The binder covers a mostly helical surface of the ribonuclease VapC from Solirubrobacterales, where charged and nonpolar side chains lie close together, bordered by short loops. It is a 70-residue minibinder that meets this surface chiefly through its second helix, with help from its N-terminal loop and first helix.

Target sequence: MKRLLFDTNVFVYAMGRPHPLREPCIALLEDLVRSELHGEVSADLLQEFCHQRHRQTRDRARAAADARDLADIVTVHDVTRADAHMGLDLYAESARLDPTDALFAATALRRGIDTIISADRAFEGIPGLRRVDPLDEPAVAALRDL

Starting binder sequence: RREFDRILKELRPIAEPAARRYLRENGIDDDEDNFYNVYDSYYLSLAREARKLYDEVGSEDEVIEYFRSQ

Folding the sequences together gives this model.
């Protein structure tokens, strides 16, 4: 099964209030639950997701529980020093990546993962890494076949 | 995907009344934002549980029966 790195925004859009990205991101989350897609994340995604869920719910216990449940659905990678160093190199060379996005890109590249699922166009133009937009239904459908 | 779809469909009608009850019991207004914030947590938790149970028993029908008995 093809390895896919997931950005935080997919899971944030899947949770809470209606948004045009909600249903596509729920479908991706359900694909992960079905094992139709194989999803991988950097461990610091769990903290970011917990933070965003707390902002939405103002409920610390719920935010932590949501992040723990997500961690049981995806593969969670430790953040290594090598990941951090490559992330800083990507950040320094990019006009658009923030430090967290750069770390996610490094996490993918260092593990031979060539695809990131993200609504953020900041991931476009990174050598060796393709962004798949959750709204791109044909691209998402093609991933289920790999 | 089709294999697990029946299970996921069973989870939604469980998550909805659970979320409504949580809001009521905790004195939280049952508006759209509050509902989805709670409902999506319940659905995620149930989906995680369903995945784990299905991996253990290998039977869509047994998983559905489990959730219907709750």
């Amino acid at each position: 099964m093809k390895r896919l790195l997931f950005d935080t925004n997919v899971f944030v859009y899947a949770m809470g209030r209606p948004h045009p990205l909600r249903e596509p991101c729920i479908a991706l989350l359900e694909d992960l639950v079905r094992s139709e897609l194989h999803g991988e994340v950097s461990a610091d995604l769990l903290q970011e997701f917990c933070h965003q869920r707390h902002r939405q719910t103002r409920d610390r216990a719920r935010a932590a529980a949501d992040a723990r449940d997500l961690a049981d659905i995806v593969t969670v990678h430790d953040v290594t020093r090598a990941d951090a160093h490559m992330g800083l190199d990507l950040y320094a060379e990019s006009a658009r990546l923030d430090p967290t996005d750069a770390l996610f890109a490094a996490t993918a590249l260092r593990r031979g993962i060539d695809t990131i699922i993200s609504a953020d166009r900041a991931f476009e133009g990174i050598p060796g890494l393709r962004r798949v937009d959750p709204l791109d239904e044909p691209a998402v459908a093609a991933l289920r076949d790999l | 995907r089709r294999e697990f779809d029946r299970i996921l469909k069973e989870l939604r009608p469980i998550a909805e009344p659970a979320a409504r009850r949580y809001l009521r019991e905790n004195g939280i207004d049952d508006d759209e934002d509050n509902f989805y914030n709670v409902y999506d947590s319940y659905y995620l938790s149930l989906a995680r549980e369903a995945r784990k149970l299905y991996d253990e028993v290998g039977s869509e029908d047994e998983v559905i029966e489990y959730f219907r008995s709750q």

All structures and effects described here come from computation, and none was measured in an experiment. Each variant is made from the best design so far and compared with it, and replacements always refer to the binder.

What does D5E/D40L do to the starting design? The modelled interaction gets much weaker. Binder D5 forms a salt bridge with target R34, which the longer glutamate only grazes. Binder D40 pairs with target R22 and hydrogen bonds to the backbone of G16, whereas leucine offers only nonpolar contact with target M15 and I26. The lost polar pairings probably matter, but either replacement could be responsible.

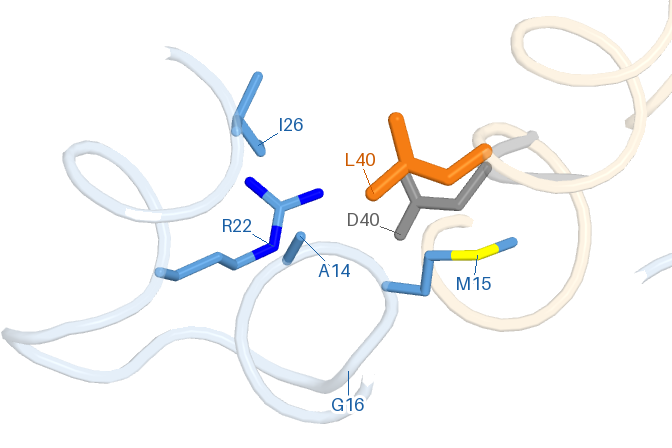
D40L beside target M15, G16, R22 and I26, with the old side chain in gray, the new one in orange and target residues in blue. Dashes in these pictures mark polar contacts in a single prediction; a bond that most other predictions lack is treated as absent in the text.

How does R48Y, on the second helix, fare? It leaves the modelled interaction far weaker. The arginine forms salt bridges with target D69 and D72, while tyrosine simply rests against D72 and I73. A bulky, uncharged ring seems ill suited to this acidic spot, although lost charge and changed shape cannot be separated here.

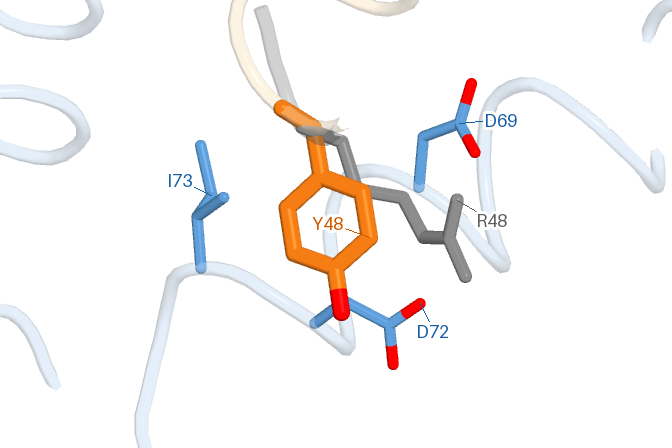
R48Y with target D69, D72 and I73.

What follows from N37D, which keeps the side chain's shape? The modelled interaction weakens. The binder's backbone still bonds to target R53, but the side-chain hydrogen bonds to R53 and the backbone of target Q56 disappear. Asparagine can both donate and accept hydrogen bonds, while aspartate only accepts, which may outweigh any attraction to the arginine.

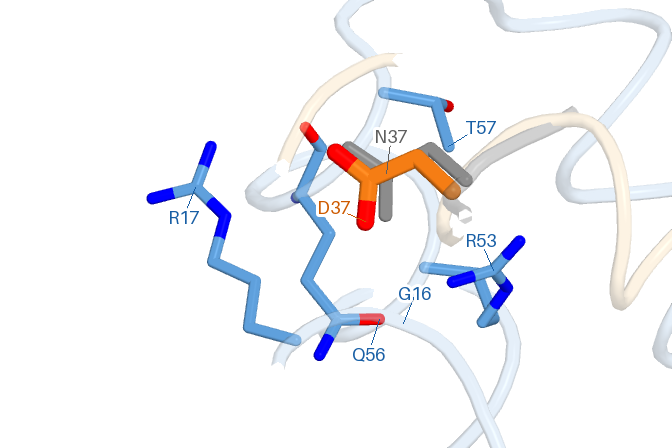
N37D near target R53, Q56 and T57.

What happens with S41F/R51I? The modelled interaction becomes much weaker, and the binder can no longer be placed reliably. Beforehand, binder S41 hydrogen bonds to target R53 and D66, and binder R51 to target S35 and the backbone of V33. Neither new side chain can make such bonds, and phenylalanine may crowd the serine's site, but without a dependable structure this is conjecture.

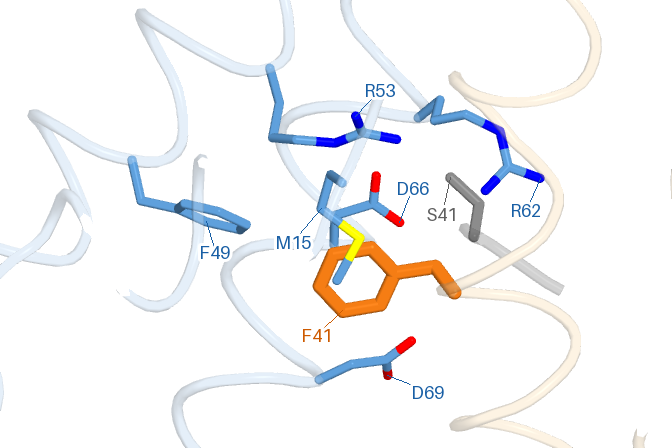
S41F among target R53, R62, D66 and D69.

And Y43W/R51N? This variant has a weaker modelled interaction. Tryptophan lies against target L29 and E30 but lacks the tyrosine's hydrogen bond to E30. The short asparagine keeps the bond to the target's V33 backbone, yet loses S35 and the close fit against V33. Either loss could contribute.

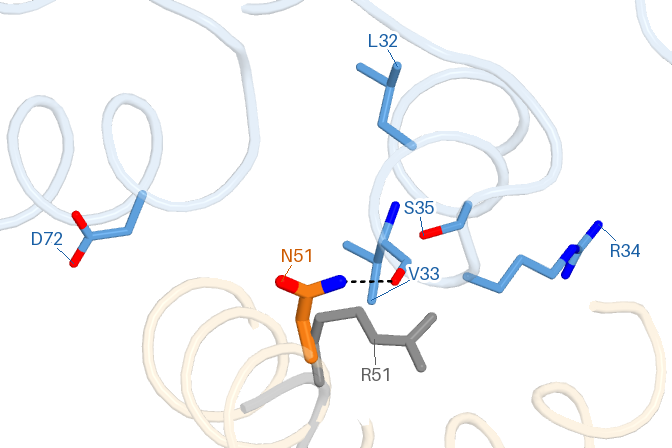
R51N next to target V33, R34 and S35.

What is the effect of removing a hydroxyl with Y36F? The modelled interaction is essentially unchanged. The ring still touches target G16 and R22, though no longer P18. The tyrosine makes no hydrogen bond to the target, so its hydroxyl appears dispensable.

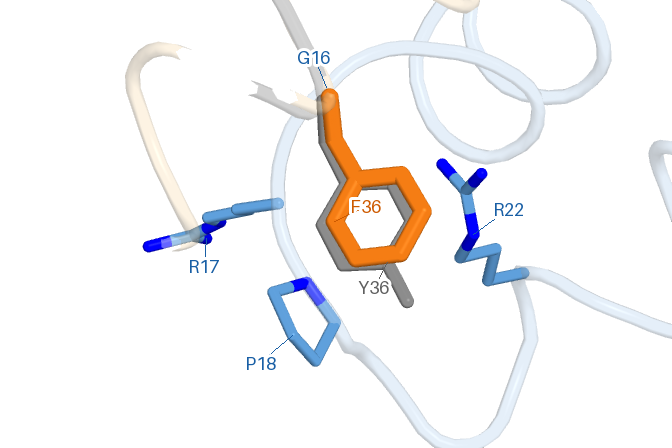
Y36F with target G16, R17, P18 and R22.

What does E32Y change? The modelled interaction stays about level. Glutamate and tyrosine both lean on target P18, while binder Y36 loses contact with target P18 and R22, and binder K52 pairs with target D72. These shifts may simply cancel.

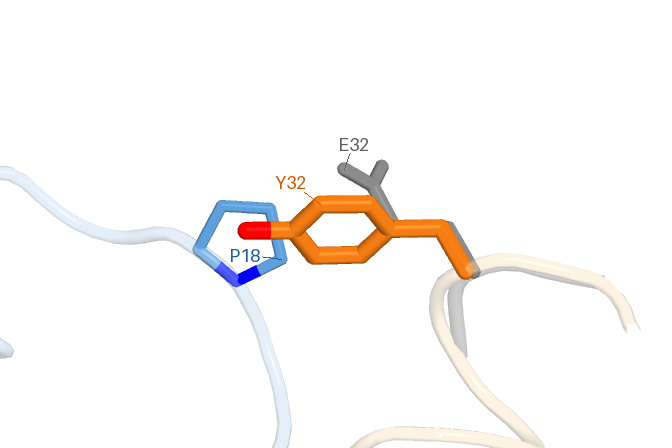
E32Y beside target P18.

Where does D33Q/D40Y lead? The modelled interaction gets weaker. Glutamine stays against target R17 but cannot keep the aspartate's salt bridge to it. Tyrosine at binder position 40 touches target R22 and I26, giving up the R22 salt bridge and the G16 backbone bond. Removing negative charge opposite these arginines is a plausible cause, though neither replacement is isolated.

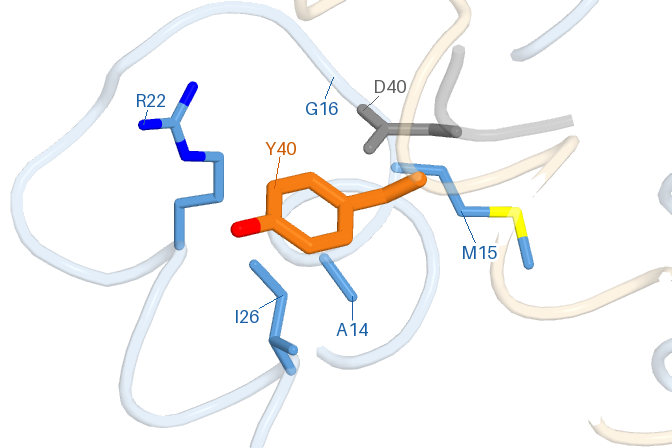
D40Y with target M15, G16, R22 and I26.

How does the larger ring of E32W compare? It makes little difference to the modelled interaction. Tryptophan extends beyond target P18 to R17 and R22, but binder D33 loses its close fit with R17 and binder Y36 loses P18. The ring seems to take over surface its neighbours already covered.

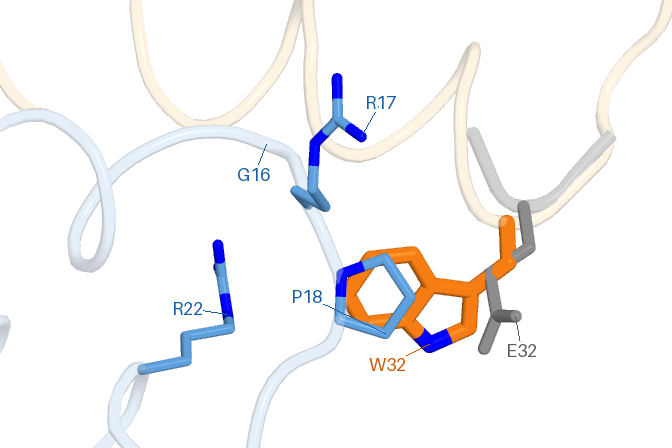
E32W near target R17, P18 and R22.

What does R51Q do on its own? The modelled interaction is weaker. Glutamine still touches target V33 and bonds to the backbone of L32 and V33, but loses target S35. Backbone bonds alone appear insufficient, and the arginine's length or positive charge may be what is missed.

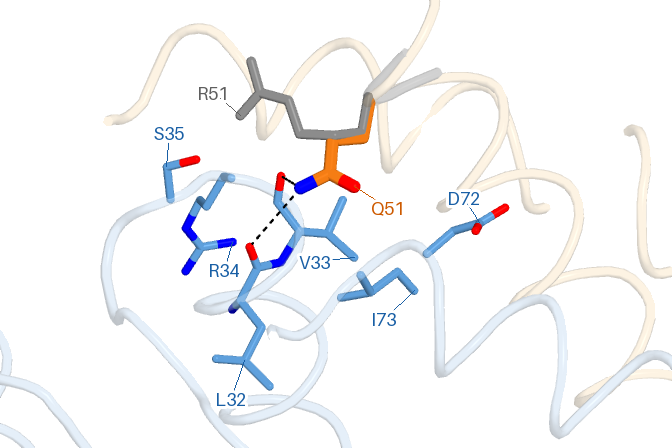
R51Q with target L32, V33, S35 and D72.

What comes of L44F, in the middle of the second helix? A weaker modelled interaction results. Leucine sits among target M15, L29, D66 and D69, whereas phenylalanine keeps M15 and L29 but turns toward I26 and E30. Binder S41 also loses its bond to target R53, and binder R51 its bond to target S35. The ring probably shifts the helix's seating.

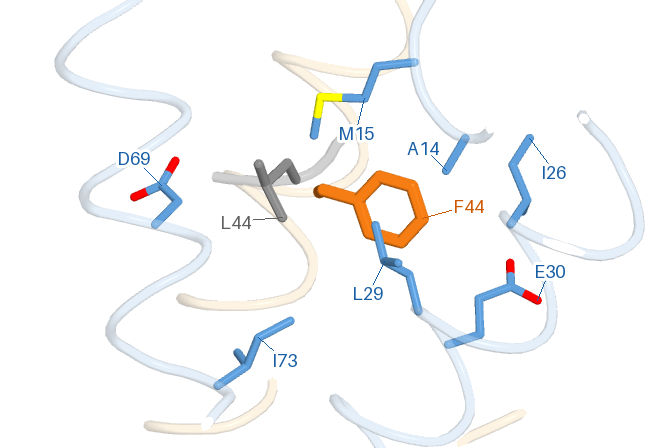
L44F among target M15, I26, L29, E30 and D69.

How about E3P/L8F, near the N-terminus? The modelled interaction gets stronger, and this variant becomes the best design so far. Binder E3 has no lasting contact, while P3 touches target E36 and bonds through its backbone to target R34. Binder F8 keeps the leucine's contacts with target E30 and R34 and adds V33. Proline may steady the loop and the ring may cover more nonpolar surface, but the gain belongs to the pair.

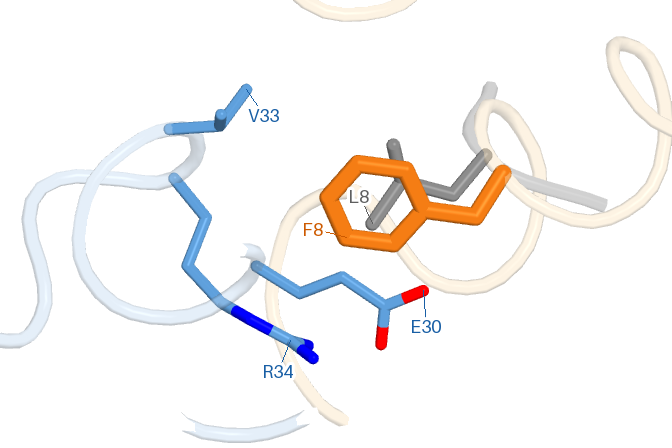
L8F with target E30, V33 and R34.

With P3 and F8 carried forward, what does N37A/R51K do? It weakens the modelled interaction. Alanine retains the backbone bond to target R53 but loses Q56 and T57. Lysine keeps target V33 and S35 and adds I73, while dropping the V33 backbone bond. The result agrees with the asparagine being useful, although this variant alone cannot show that.

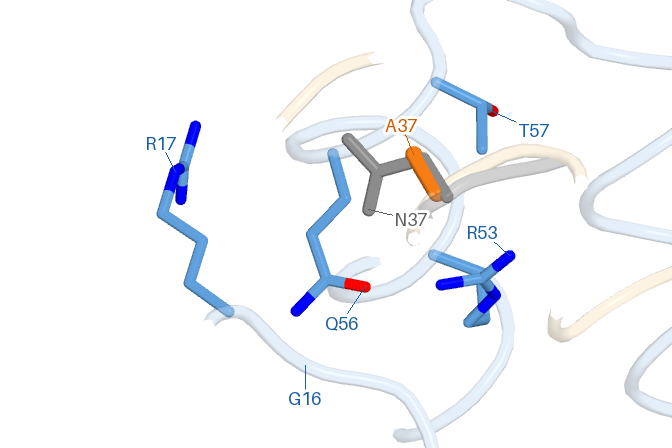
N37A near target R53, Q56 and T57.

What about P3R/R48S? The modelled interaction holds roughly steady, so neither replacement is kept. Binder R3 preserves the backbone bond to target R34 and also bonds to that residue's backbone. Binder S48 only touches target D69, losing the salt bridges to D69 and D72. Either R3 makes up the loss, or the trouble with R48Y lay more in the ring than in the missing charge.

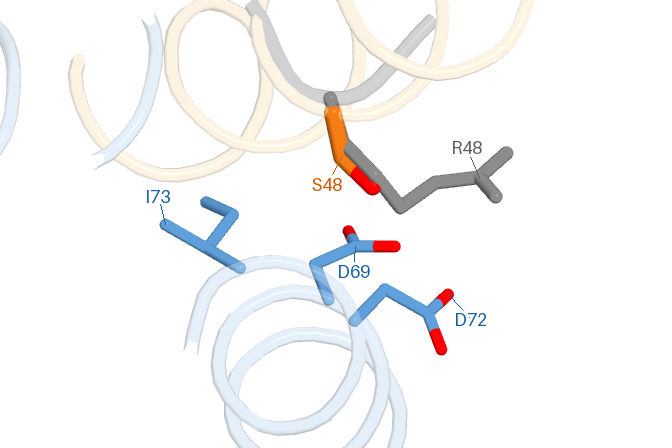
R48S with target D69, D72 and I73.

What is the result of P3I/F8L? The modelled interaction gets weaker. Isoleucine lacks the proline's contacts with target R34 and E36, and leucine touches only target E30, where phenylalanine also reaches V33 and R34. This supports the value of P3 and F8 together, again without separating them.

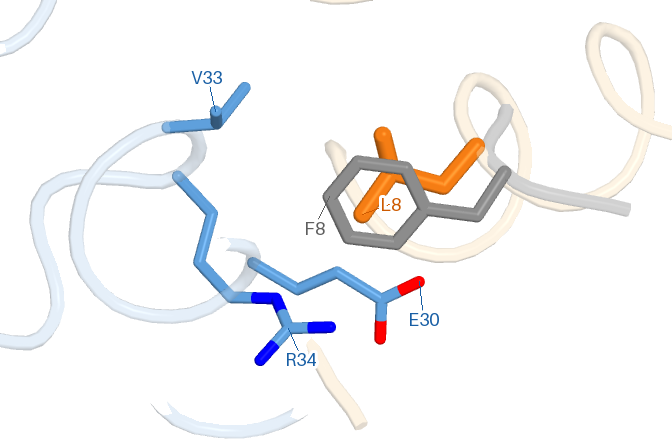
F8L beside target E30, V33 and R34.

How does A47L, on the second helix, turn out? The modelled interaction strengthens, making this the best design so far. Alanine touches only target V33, while leucine also reaches L29. It probably fills spare room over this hydrophobic patch, and it displaces no polar side chain in doing so.

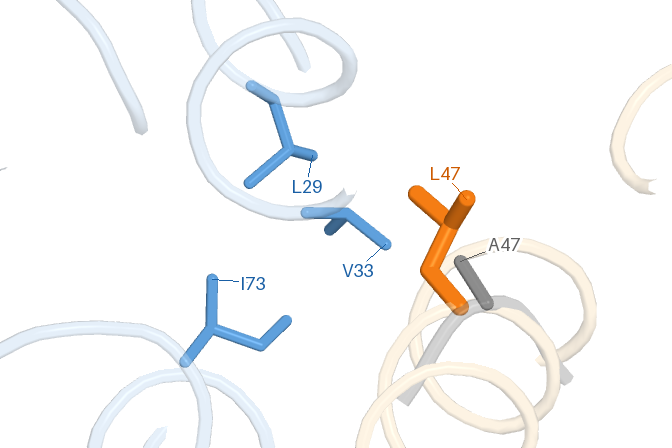
A47L with target L29, V33 and I73.

With L47 also in place, what does R51K do alone? The modelled interaction hardly moves. Lysine lies against target V33 and I73, without the arginine's hydrogen bonds to S35 and the V33 backbone. Since glutamine fares worse despite making backbone bonds, a long, positive side chain seems to be what counts. This also points to N37A as the likelier cost in N37A/R51K, though the background differs.

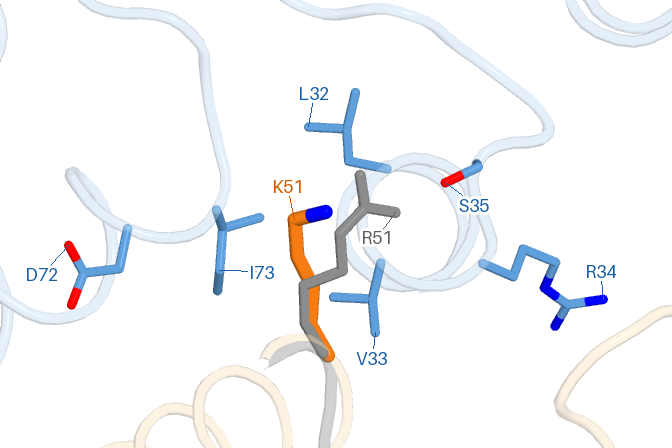
R51K near target V33, S35, D72 and I73.

What does F8Y/D40Y bring? The modelled interaction becomes far weaker. Binder Y8 keeps the phenylalanine's contacts and adds a bond to the backbone of target E30. Binder Y40 lies against target M15, R22 and I26, but loses the R22 salt bridge and the G16 bond. Every variant lacking D40 is predicted to be weaker, which makes its loss the main suspect, though it is never replaced alone.

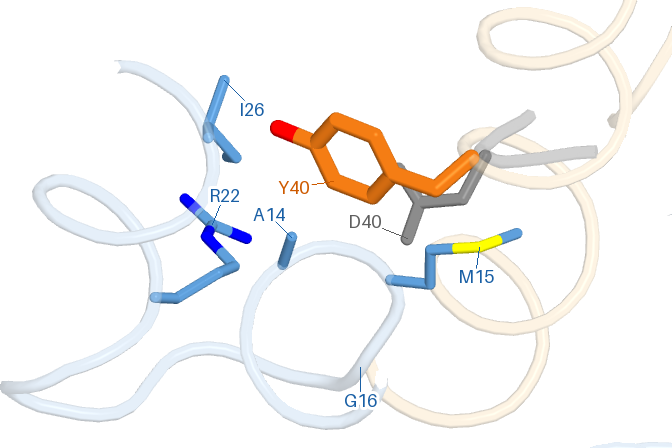
D40Y among target M15, G16, R22 and I26.

What does D55Q, farther along the second helix, do? There is no real change in the modelled interaction. Neither side chain stays in touch with the target. Binder R51 swaps its bonds to target V33 and S35 for one to the backbone of D72, to little apparent effect.

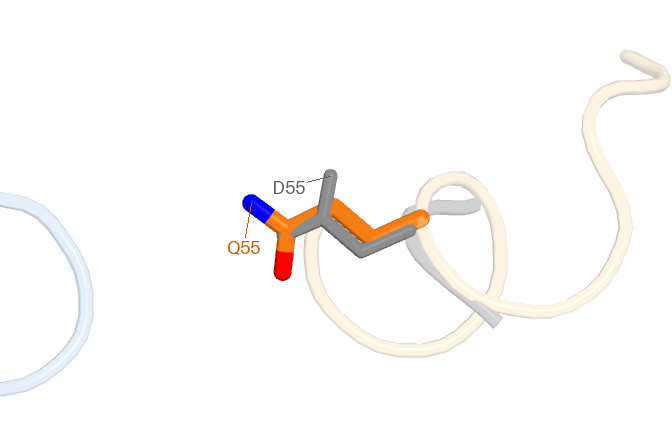
D55Q, with no target residue close enough to be drawn.

The best design overall carries E3P/L8F/A47L. Its modelled interaction is much stronger than the starting design's, and its interface is predicted with confidence.

Final binder sequence: RRPFDRIFKELRPIAEPAARRYLRENGIDDDEDNFYNVYDSYYLSLLREARKLYDEVGSEDEVIEYFRSQ

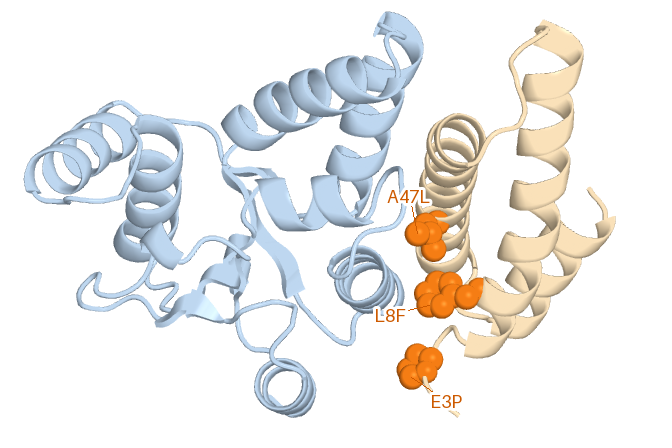
The whole final complex, with the target in pale blue, the binder in pale orange and side chains that differ from the start as orange spheres.

For this target, the predictions favor nonpolar cover around its L29 and V33, with polar partners on either side. On the binder, that means leucine at 47, leucine rather than phenylalanine at 44, and phenylalanine at 8 together with proline at 3. They favor asparagine at 37 for target R53 and Q56, and a long, positive side chain at 51. Evidence from paired replacements also supports aspartate at 40 for target R22 and G16, and more tentatively serine at 41 for target R53 and D66. Arginine at 48 suits target D69 and D72, although serine is tolerated there alongside R3.

Binder positions 32 and 55 accept the replacements tried, and 36 does not need its hydroxyl. The predictions argue against rings at 44 and 48, a negative charge at 37, glutamine at 51 and, probably, trading the aspartate at 40 for a bulkier uncharged side chain.